Student: Which surface of the target does this antibody cover? The target is annotated as an acyl-CoA synthetase (AMP-forming)/AMP-acid ligase II from Planctomycetota, and the chain may be only one domain of it.
Target sequence: MDNKELLDALKKAQLVGSKDEISKEHDQLAHWVSQVAPLLLDSDEHYTTFMNAAGKAMARTSTDATIENINIMRSTVESAIVQLESDG
Starting heavy and light variable domains: VH: EVHLLESGGNLVQPGGSLRLSCAASGFTFNKYVMSWVRQAPGKGLEWVSGVSQKGGITDYADAVKGRFTITRDNSKNTLYLQMNSLRAEDTAIYYCAKFLVVSTSSDKYSWGQGTLVTVSS VL: DIQMTQSPSSLSASVGDRVTITCQASQDIYDNLAWYQQKPGKAPELRIYDATNLKTGVPSRFSGSGSGTDFTFTISSLQPEDIATYYCQQSNPLKLTFGPGTKVDIK

Predicted starting complex, target first:
Amino acid sequence: MDNKELLDALKKAQLVGSKDEISKEHDQLAHWVSQVAPLLLDSDEHYTTFMNAAGKAMARTSTDATIENINIMRSTVESAIVQLESDG
Amino acid sequence: EVHLLESGGNLVQPGGSLRLSCAASGFTFNKYVMSWVRQAPGKGLEWVSGVSQKGGITDYADAVKGRFTITRDNSKNTLYLQMNSLRAEDTAIYYCAKFLVVSTSSDKYSWGQGTLVTVSS
Amino acid sequence: DIQMTQSPSSLSASVGDRVTITCQASQDIYDNLAWYQQKPGKAPELRIYDATNLKTGVPSRFSGSGSGTDFTFTISSLQPEDIATYYCQQSNPLKLTFGPGTKVDIK
């Protein structure tokens, strides 16, 4: 029961994270991080992976590194969704 | 109904230690992020520490890092704050608070009544 | 870290007056903002969550508005029992950040 609201919130956040603005606009990336981070608190591995990649993406050391870390963040959200669906 | 009951507040000398407890009932404890918030006499609210639903992720205000440790025991529905190396500026009422990360109801935040910690020579 | 400010730091108004308190976040927090009322000698009590949602049982004279960085808390007709300090608050993800508070008194 509690996982249904969390799953819905993660799926909404996944849609936000798929937009081009995430890779192009710092404020959109920061917003997405703030939206997702609380939703992953229930999983140490997903939270740590997402936040580490978020820090690297927001540092913007290169275009390639930024995009690579945003894709890690996207994959982490997808993994969290799949795990919640399989759990229950 | 939601109930949060803090205990363990006491008078203690600077450099001393104290452990606060918060007994929770009326909700599924392991679904909520838990926090300690304090208020010094005549001052505003100050977040002290928070802990994730399963206890694996913690965070602390800069003023208490290295001195305070937040823990939770989900089998006992209890939140703890271990306070070491206490200073006069730690004097405050300490509140236990719960936070539901995803909520469509007015039950997103709830607080206990607080327990008084006094650090004085 | 997000910083929260409030204006005014204190105010005095007459019974029946409209009271407005503002809160600003140092960065966009969307609707992630709560308003608390703390009466003298008592624990804080939630009044508004998610910027605009009235907690069940809170009188309809209380309201919240805003999103992003600028938020407003309004008491449409001040009552004697509304003497309190009011705090705004946001969270991310474990950290709760409070505004400095606004003390409301009756003239």
């Amino acid at each position: 029961m509690d996982n249904k609201e969390l799953l819905d919130a993660l799926k909404k956040a996944q849609l936000v994270g798929s937009k081009d603005e995430i890779s192009k606009e710092h404020d959109q990336l920061a917003h997405w991080v703030s939206q997702v981070a609380p939703l992953l608190l229930d999983s140490d591995e997903h939270y740590t992976t997402f936040m580490n990649a978020a820090g690297k993406a927001m540092a913007r050391t290169s275009t390639d590194a930024t995009i690579e870390n945003i894709n890690i963040m996207r994959s982490t959200v997808e993994s969290a969704i799949v795990q919640l669906e399989s759990d229950g | 109904e939601v109930h949060l009951l803090e205990s363990g507040g006491n008078l203690v000398q600077p450099g001393g230690s104290l452990r606060l407890s918060c007994a929770a009932s009326g909700f599924t404890f392991n679904k909520y992020v838990m926090s300690w918030v304090r208020q010094a006499p005549g001052k505003g609210l100050e977040w002290v520490s928070g802990v994730s639903q399963k206890g694996g992720i913690t965070d602390y205000a800069d003023a208490v890092k290295g001195r305070f440790t937040i823990t939770r025991d989900n089998s006992k529905n209890t939140l703890y704050l271990q306070m070491n190396s206490l200073r006069a500026e730690d004097t405050a009422i300490y509140y236990c608070a719960k936070f539901l990360v995803v909520s469509t109801s007015s039950d997103k935040y709830s607080w206990g009544q607080g327990t008084l910690v006094t650090v004085s020579s | 870290d997000i910083q929260m400010t409030q204006s005014p730091s204190s105010l005095s108004a007459s019974v029946g007056d409209r009271v407005t308190i503002t809160c600003q976040a140092s960065q966009d927090i969307y609707d992630n903002l709560a308003w608390y009322q703390q009466k003298p000698g008592k624990a804080p009590e939630l009044r508004i969550y998610d910027a605009t949602n009235l907690k069940t049982g809170v009188p309809s004279r209380f309201s919240g508005s805003g999103s992003g960085t600028d938020f407003t808390f309004t008491i449409s007709s001040l009552q004697p029992e509304d003497i309190a300090t009011y705090y705004c608050q946001q969270s991310n993800p474990l950290k709760l950040t409070f505004g400095p508070g606004t003390k409301v008194d009756i003239k």

Tutor: Mostly a helical surface with a greasy centre and an acidic rim. In the starting design, heavy V101 and light P93 sit against target P38, while heavy S52, heavy I57 and light L94 meet target L41. Around them lie target D2, E5 and D44, with target H31 on the light-chain side. Residues are numbered straight along each chain. Everything here, structures and binding outcomes alike, is computed; nothing has been measured.

Student: Please excuse the basic question, but what do heavy F99R and light D28L together do to affinity for the target? F99, in CDR-H3, and D28, in CDR-L1, make no steady contact.

Tutor: They are predicted to raise it, so both enter the baseline. R99 only brushes target P38, while L28 rests on target D27. Light Y30 loses its H-bond to target H31. These modest contacts don't explain the gain, and the pair can't be separated here.

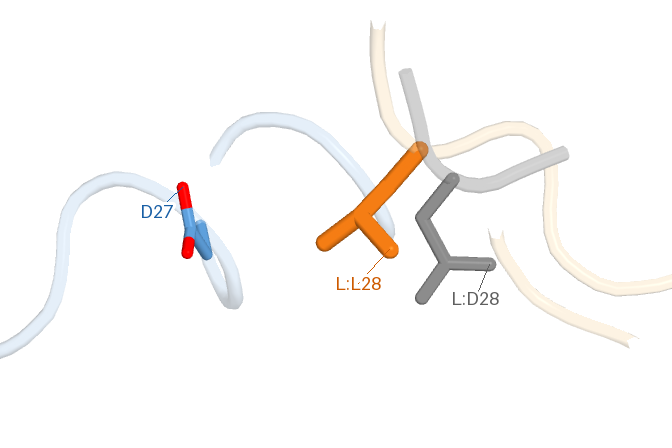
Light D28L beside target D27, with the old side chain gray, the new one orange and the target residue blue. Only one of the repeated predictions is pictured each time, with dashes for its possible hydrogen bonds; some don't hold up in repeat predictions, and the text doesn't count them.

Student: Before I put heavy L100V on an order sheet, tell me: does it hurt binding? L100, in CDR-H3, sits against target M1.

Tutor: Yes, predicted binding suffers, so L100 stays. V100 has no steady contact with the target, though light Y30 gains an H-bond to the backbone of target D27. Valine's shorter side chain probably gives up the greasy contact with M1.

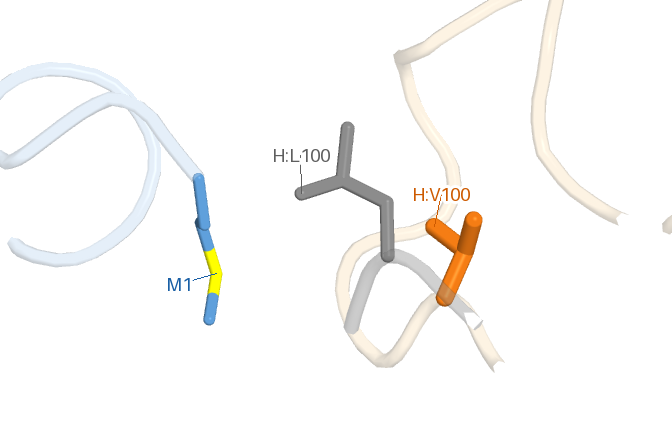
Heavy L100V beside target M1.

Student: Explain what heavy R99K does to binding. It keeps the positive charge, and R99 only grazes target P38.

Tutor: It is predicted to impair binding severely, and the baseline keeps R99. K99 loses even that light touch, and heavy Q53 no longer rests on target D42. Light Y30 gains an H-bond to the backbone of D27, evidently without rescuing the design. Positive charge alone seems not to be enough at this position, but the contacts are too slight to explain so large a drop.

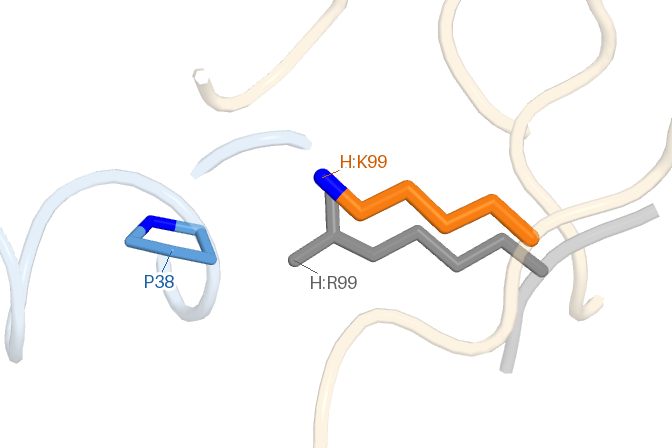
Heavy R99K beside target P38.

Student: Report the expected outcome of heavy G56P relative to the baseline. G56, in CDR-H2, just reaches target D44.

Tutor: Likely comparable, so the substitution isn't carried forward. P56 lies more fully against D44, but that extra contact brings no predicted benefit. Proline offers no charge to pair with the aspartate, which may be why.

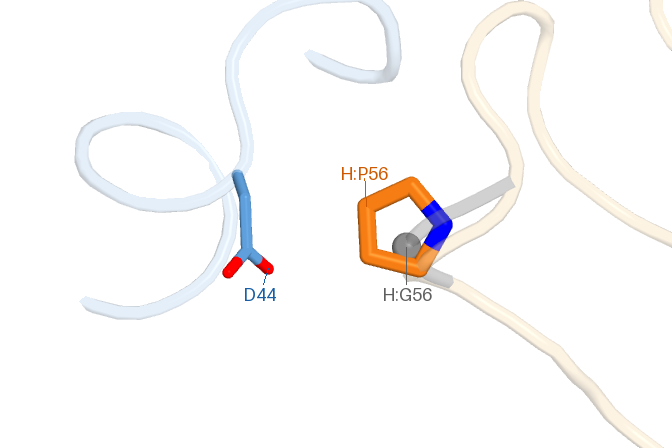
Heavy G56P beside target D44.

Student: Is the pair heavy I57P and heavy V102I expected to increase affinity? I57 sits against target L41, D44 and Y47; V102 now covers M1, E5 and L6.

Tutor: No; a decrease is expected, and neither is kept. P57 merely skims L41 and D42, while I102 meets E5 and A9. There are new polar contacts too: heavy K31 forms a salt bridge with E5, heavy S52 an H-bond to D42, and heavy Q53 an H-bond to the backbone of P38. Q53 no longer rests on D42, however, and light P93 leaves P38. The lost greasy contact at position 57 may matter, but the pair doesn't isolate it.

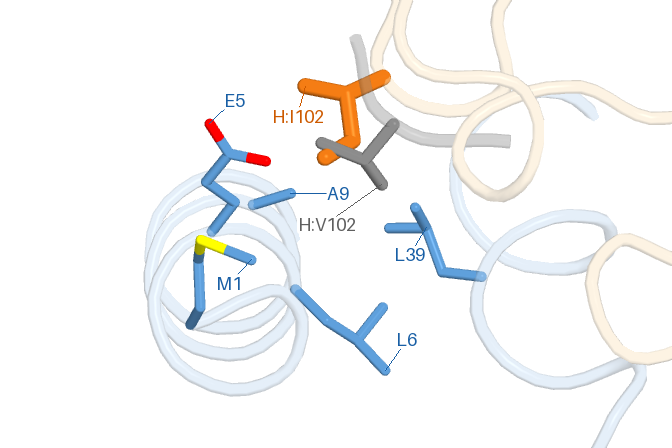
Heavy V102I among target M1, E5, L6, A9 and L39.

Student: What does the double substitution heavy R99G and heavy L100F do to affinity? R99 touches P38 lightly, and L100 sits against M1.

Tutor: It is predicted to lower it sharply, so the baseline is unchanged. The model no longer places the antibody reliably on the target, leaving no new contacts to interpret. Glycine removes the whole arginine side chain and phenylalanine is bulkier than leucine; either could contribute, and this step can't say which.

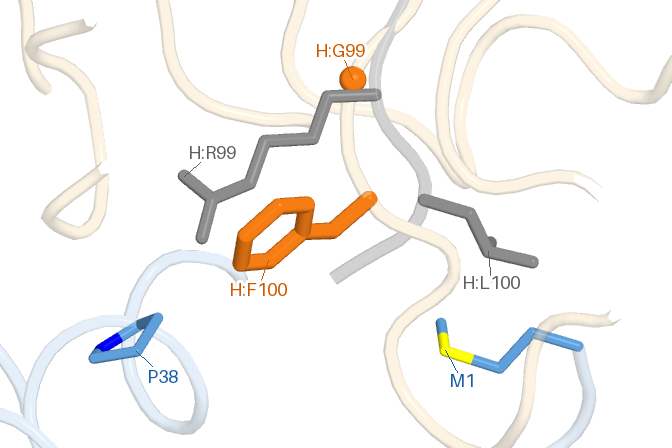
Heavy R99G and heavy L100F laid onto the earlier design's pose, near target M1 and P38.

Student: Before heavy V101I goes on the order sheet, does it hurt binding? V101, in CDR-H3, sits against target P38.

Tutor: No, it is actually predicted to help, and I101 joins the baseline. I101 keeps P38 and adds target L39. The likely reason is size: isoleucine has one more carbon than valine, giving it more greasy surface to share with this patch.

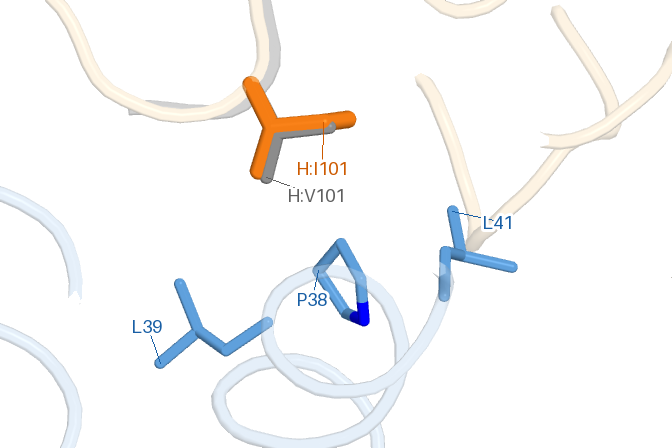
Heavy V101I beside target P38, L39 and L41.

Student: Explain what heavy R99T with heavy S103I does to binding. R99 brushes P38, and S103 brushes E5.

Tutor: The pair is predicted to impair it severely, and neither is adopted. T99 has no steady contact, and I103 still only brushes E5. Light P93 gains L41, but heavy Q53 loses D42 and heavy K54 loses its salt bridge with D42. Losing that charge pairing is a plausible part of the drop, though the two substitutions can't be untangled.

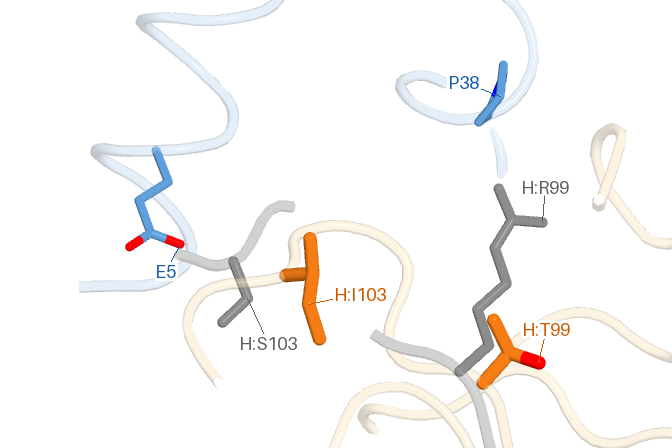
Heavy S103I and heavy R99T near target E5 and P38.

Student: What is the expected outcome of heavy S52Y relative to the baseline? S52, in CDR-H2, rests on target L41.

Tutor: Likely much worse, so S52 remains. The model finds no dependable placement for the antibody, so Y52 has no contacts worth reading. Tyrosine is far larger than serine and may simply not fit in this close-packed spot.

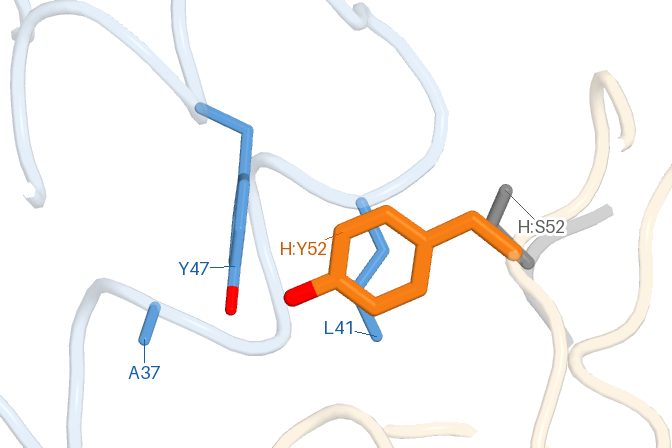
Heavy S52Y laid onto the earlier design's pose, near target A37, L41 and Y47.

Student: Is heavy I101R expected to increase affinity? I101 now covers P38 and L39.

Tutor: No; a large decrease is expected, and I101 stays. Again the predicted complex has no trustworthy arrangement. A charged arginine probably suits this greasy patch poorly, whereas the valine and isoleucine tried here both sit against P38.

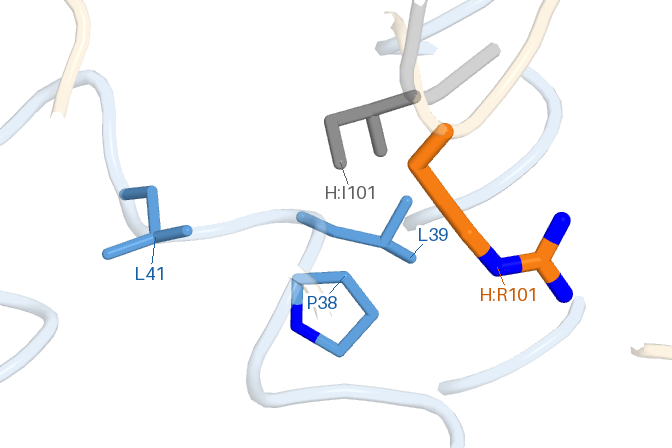
Heavy I101R near target P38, L39 and L41.

Student: What does heavy V33S do to affinity? V33, in CDR-H1, has only a glancing contact with L41.

Tutor: It is predicted to reduce it greatly, so V33 is retained. The antibody's placement becomes unreliable. Serine is smaller and more polar than valine, but so slight a contact doesn't account for the size of the loss.

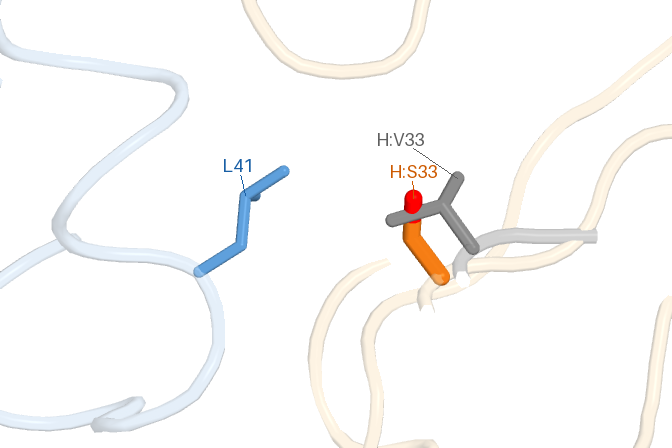
Heavy V33S near target L41.

Student: Before light Y30D goes on the order sheet, does it hurt binding? Y30, in CDR-L1, sits against target H31.

Tutor: No, it is predicted to help, and D30 enters the baseline. D30 stays against H31 and forms H-bonds to both H31 and Q35, while light N92 now reaches target S34. A small, acidic side chain probably suits these polar neighbours better than a bulky aromatic one.

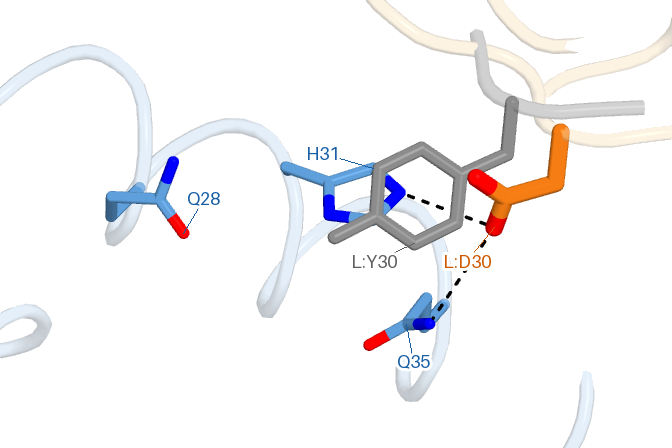
Light Y30D beside target Q28, H31 and Q35.

Student: Explain what heavy G56K and heavy V102R do together. G56 just reaches D44, and V102 sits against E5 and L6.

Tutor: They are predicted to impair binding, so both are left out. K56 lies along D44, a sensible partner by charge, but R102 shifts to A9 and L39, giving up E5 and L6. Putting a charged side chain where valine met L6 may outweigh any help from K56, though the pair leaves that unproven.

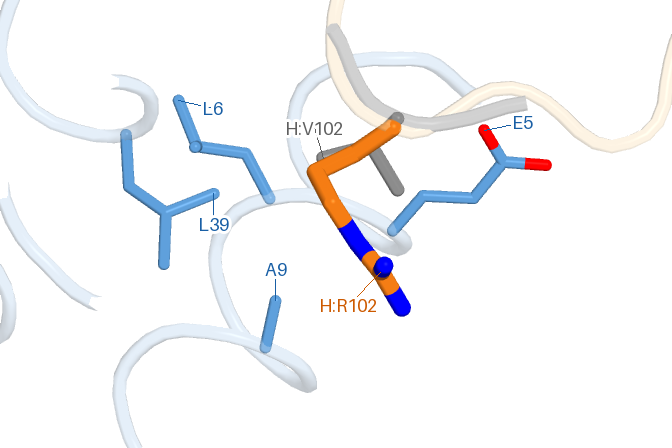
Heavy V102R among target E5, L6, A9 and L39.

Student: What is the expected outcome of heavy K54F? K54, in CDR-H2, makes a salt bridge with D42 and an H-bond to its backbone.

Tutor: Likely worse than the baseline, which keeps K54. F54 still lies against D42, but both polar links are gone, and heavy I57 loses D44. Phenylalanine has no charge to offer an aspartate, which is the likely reason.

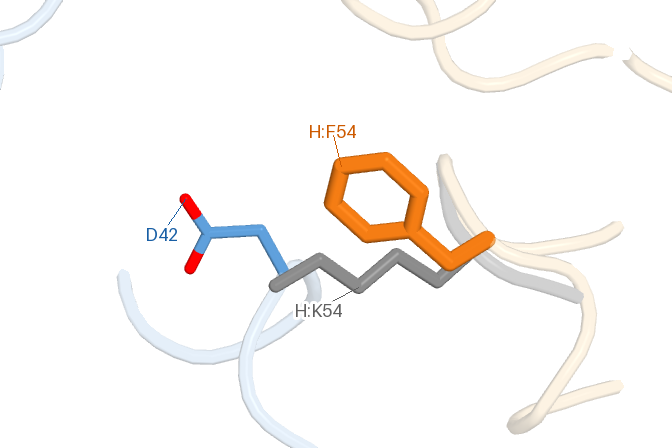
Heavy K54F beside target D42.

Student: Is heavy T104S expected to increase affinity? T104, in CDR-H3, forms an H-bond to E5.

Tutor: No; no change is expected, and T104 stays. S104 has no steady contact, so the H-bond disappears at no predicted cost. It probably contributes little here.

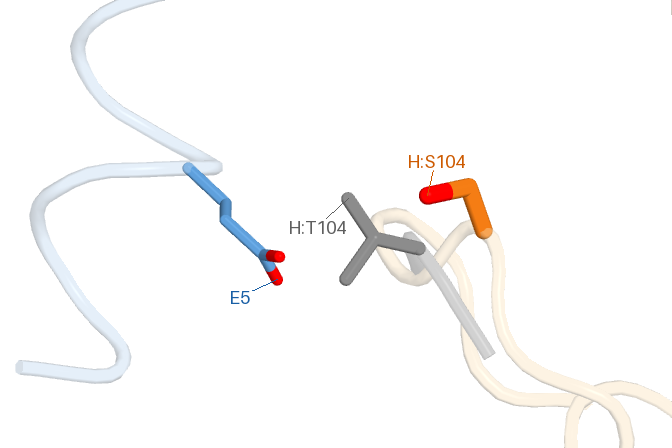
Heavy T104S beside target E5.

Student: What if heavy T104S is combined with light L28D? T104 has that H-bond to E5, and L28 now rests on H31.

Tutor: Predicted affinity is essentially unchanged, so neither is carried forward. S104 just grazes E5, and D28 rests on H31 as L28 did. With D30 in place, the light chain seems to tolerate either residue at position 28, perhaps because both keep that contact.

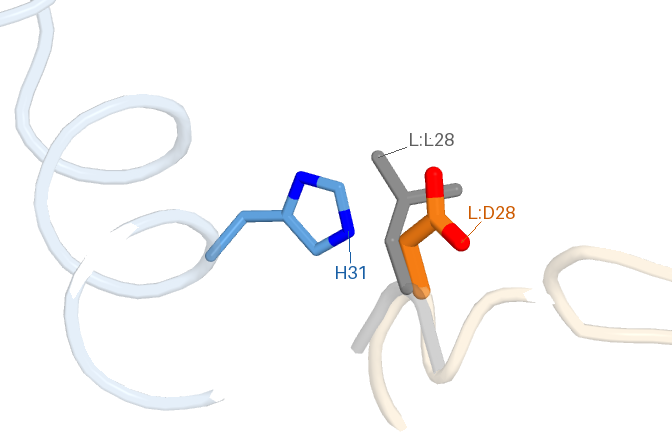
Light L28D beside target H31.

Student: So which design comes out best overall?

Tutor: The baseline after light Y30D: the starting antibody plus heavy F99R, heavy V101I, light D28L and light Y30D. It is predicted to bind far better than the start, and its modelled interface is confident.
Final heavy and light variable domains: VH: EVHLLESGGNLVQPGGSLRLSCAASGFTFNKYVMSWVRQAPGKGLEWVSGVSQKGGITDYADAVKGRFTITRDNSKNTLYLQMNSLRAEDTAIYYCAKRLIVSTSSDKYSWGQGTLVTVSS VL: DIQMTQSPSSLSASVGDRVTITCQASQLIDDNLAWYQQKPGKAPELRIYDATNLKTGVPSRFSGSGSGTDFTFTISSLQPEDIATYYCQQSNPLKLTFGPGTKVDIK

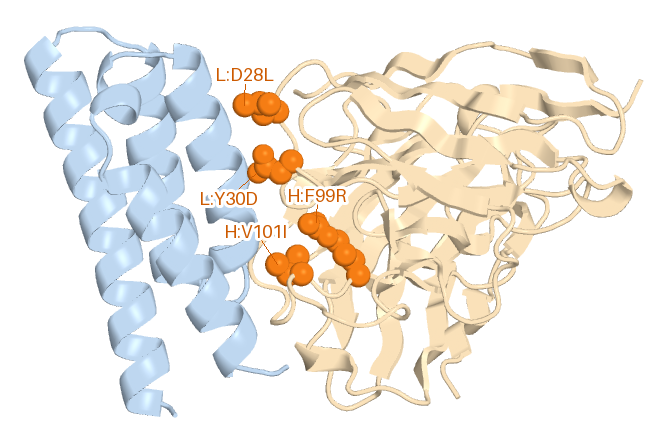
The whole final complex, with the target pale blue, the binder pale orange and the side chains that differ from the start as orange spheres.

Student: What, then, does this target want from a binder?

Tutor: The predictions favor a greasy core with well-placed charge around it. At heavy 101, use a branched greasy side chain, isoleucine over valine, against P38 and L39, and avoid arginine. Keep leucine at heavy 100 for M1; valine looks worse, and phenylalanine failed only alongside R99G. Keep small S52 by L41, since tyrosine is predicted to be very costly, and keep V33 although its contacts don't show why.

At the rim, heavy K54 should stay positive to pair with D42. On the light chain, D30 suits H31 and Q35, while position 28 accepts leucine or aspartate once D30 is present. Keep arginine at heavy 99: lysine alone is predicted to be much worse, and glycine and threonine fared badly in pairs.

Some lessons stay tentative. Heavy I57 and V102 look worth keeping for their greasy contacts, but their replacements were tried only in pairs. Heavy G56 tolerates proline, while lysine there remains unresolved. Heavy T104 can become serine without predicted harm, so its H-bond to E5 is a poor place to seek gains.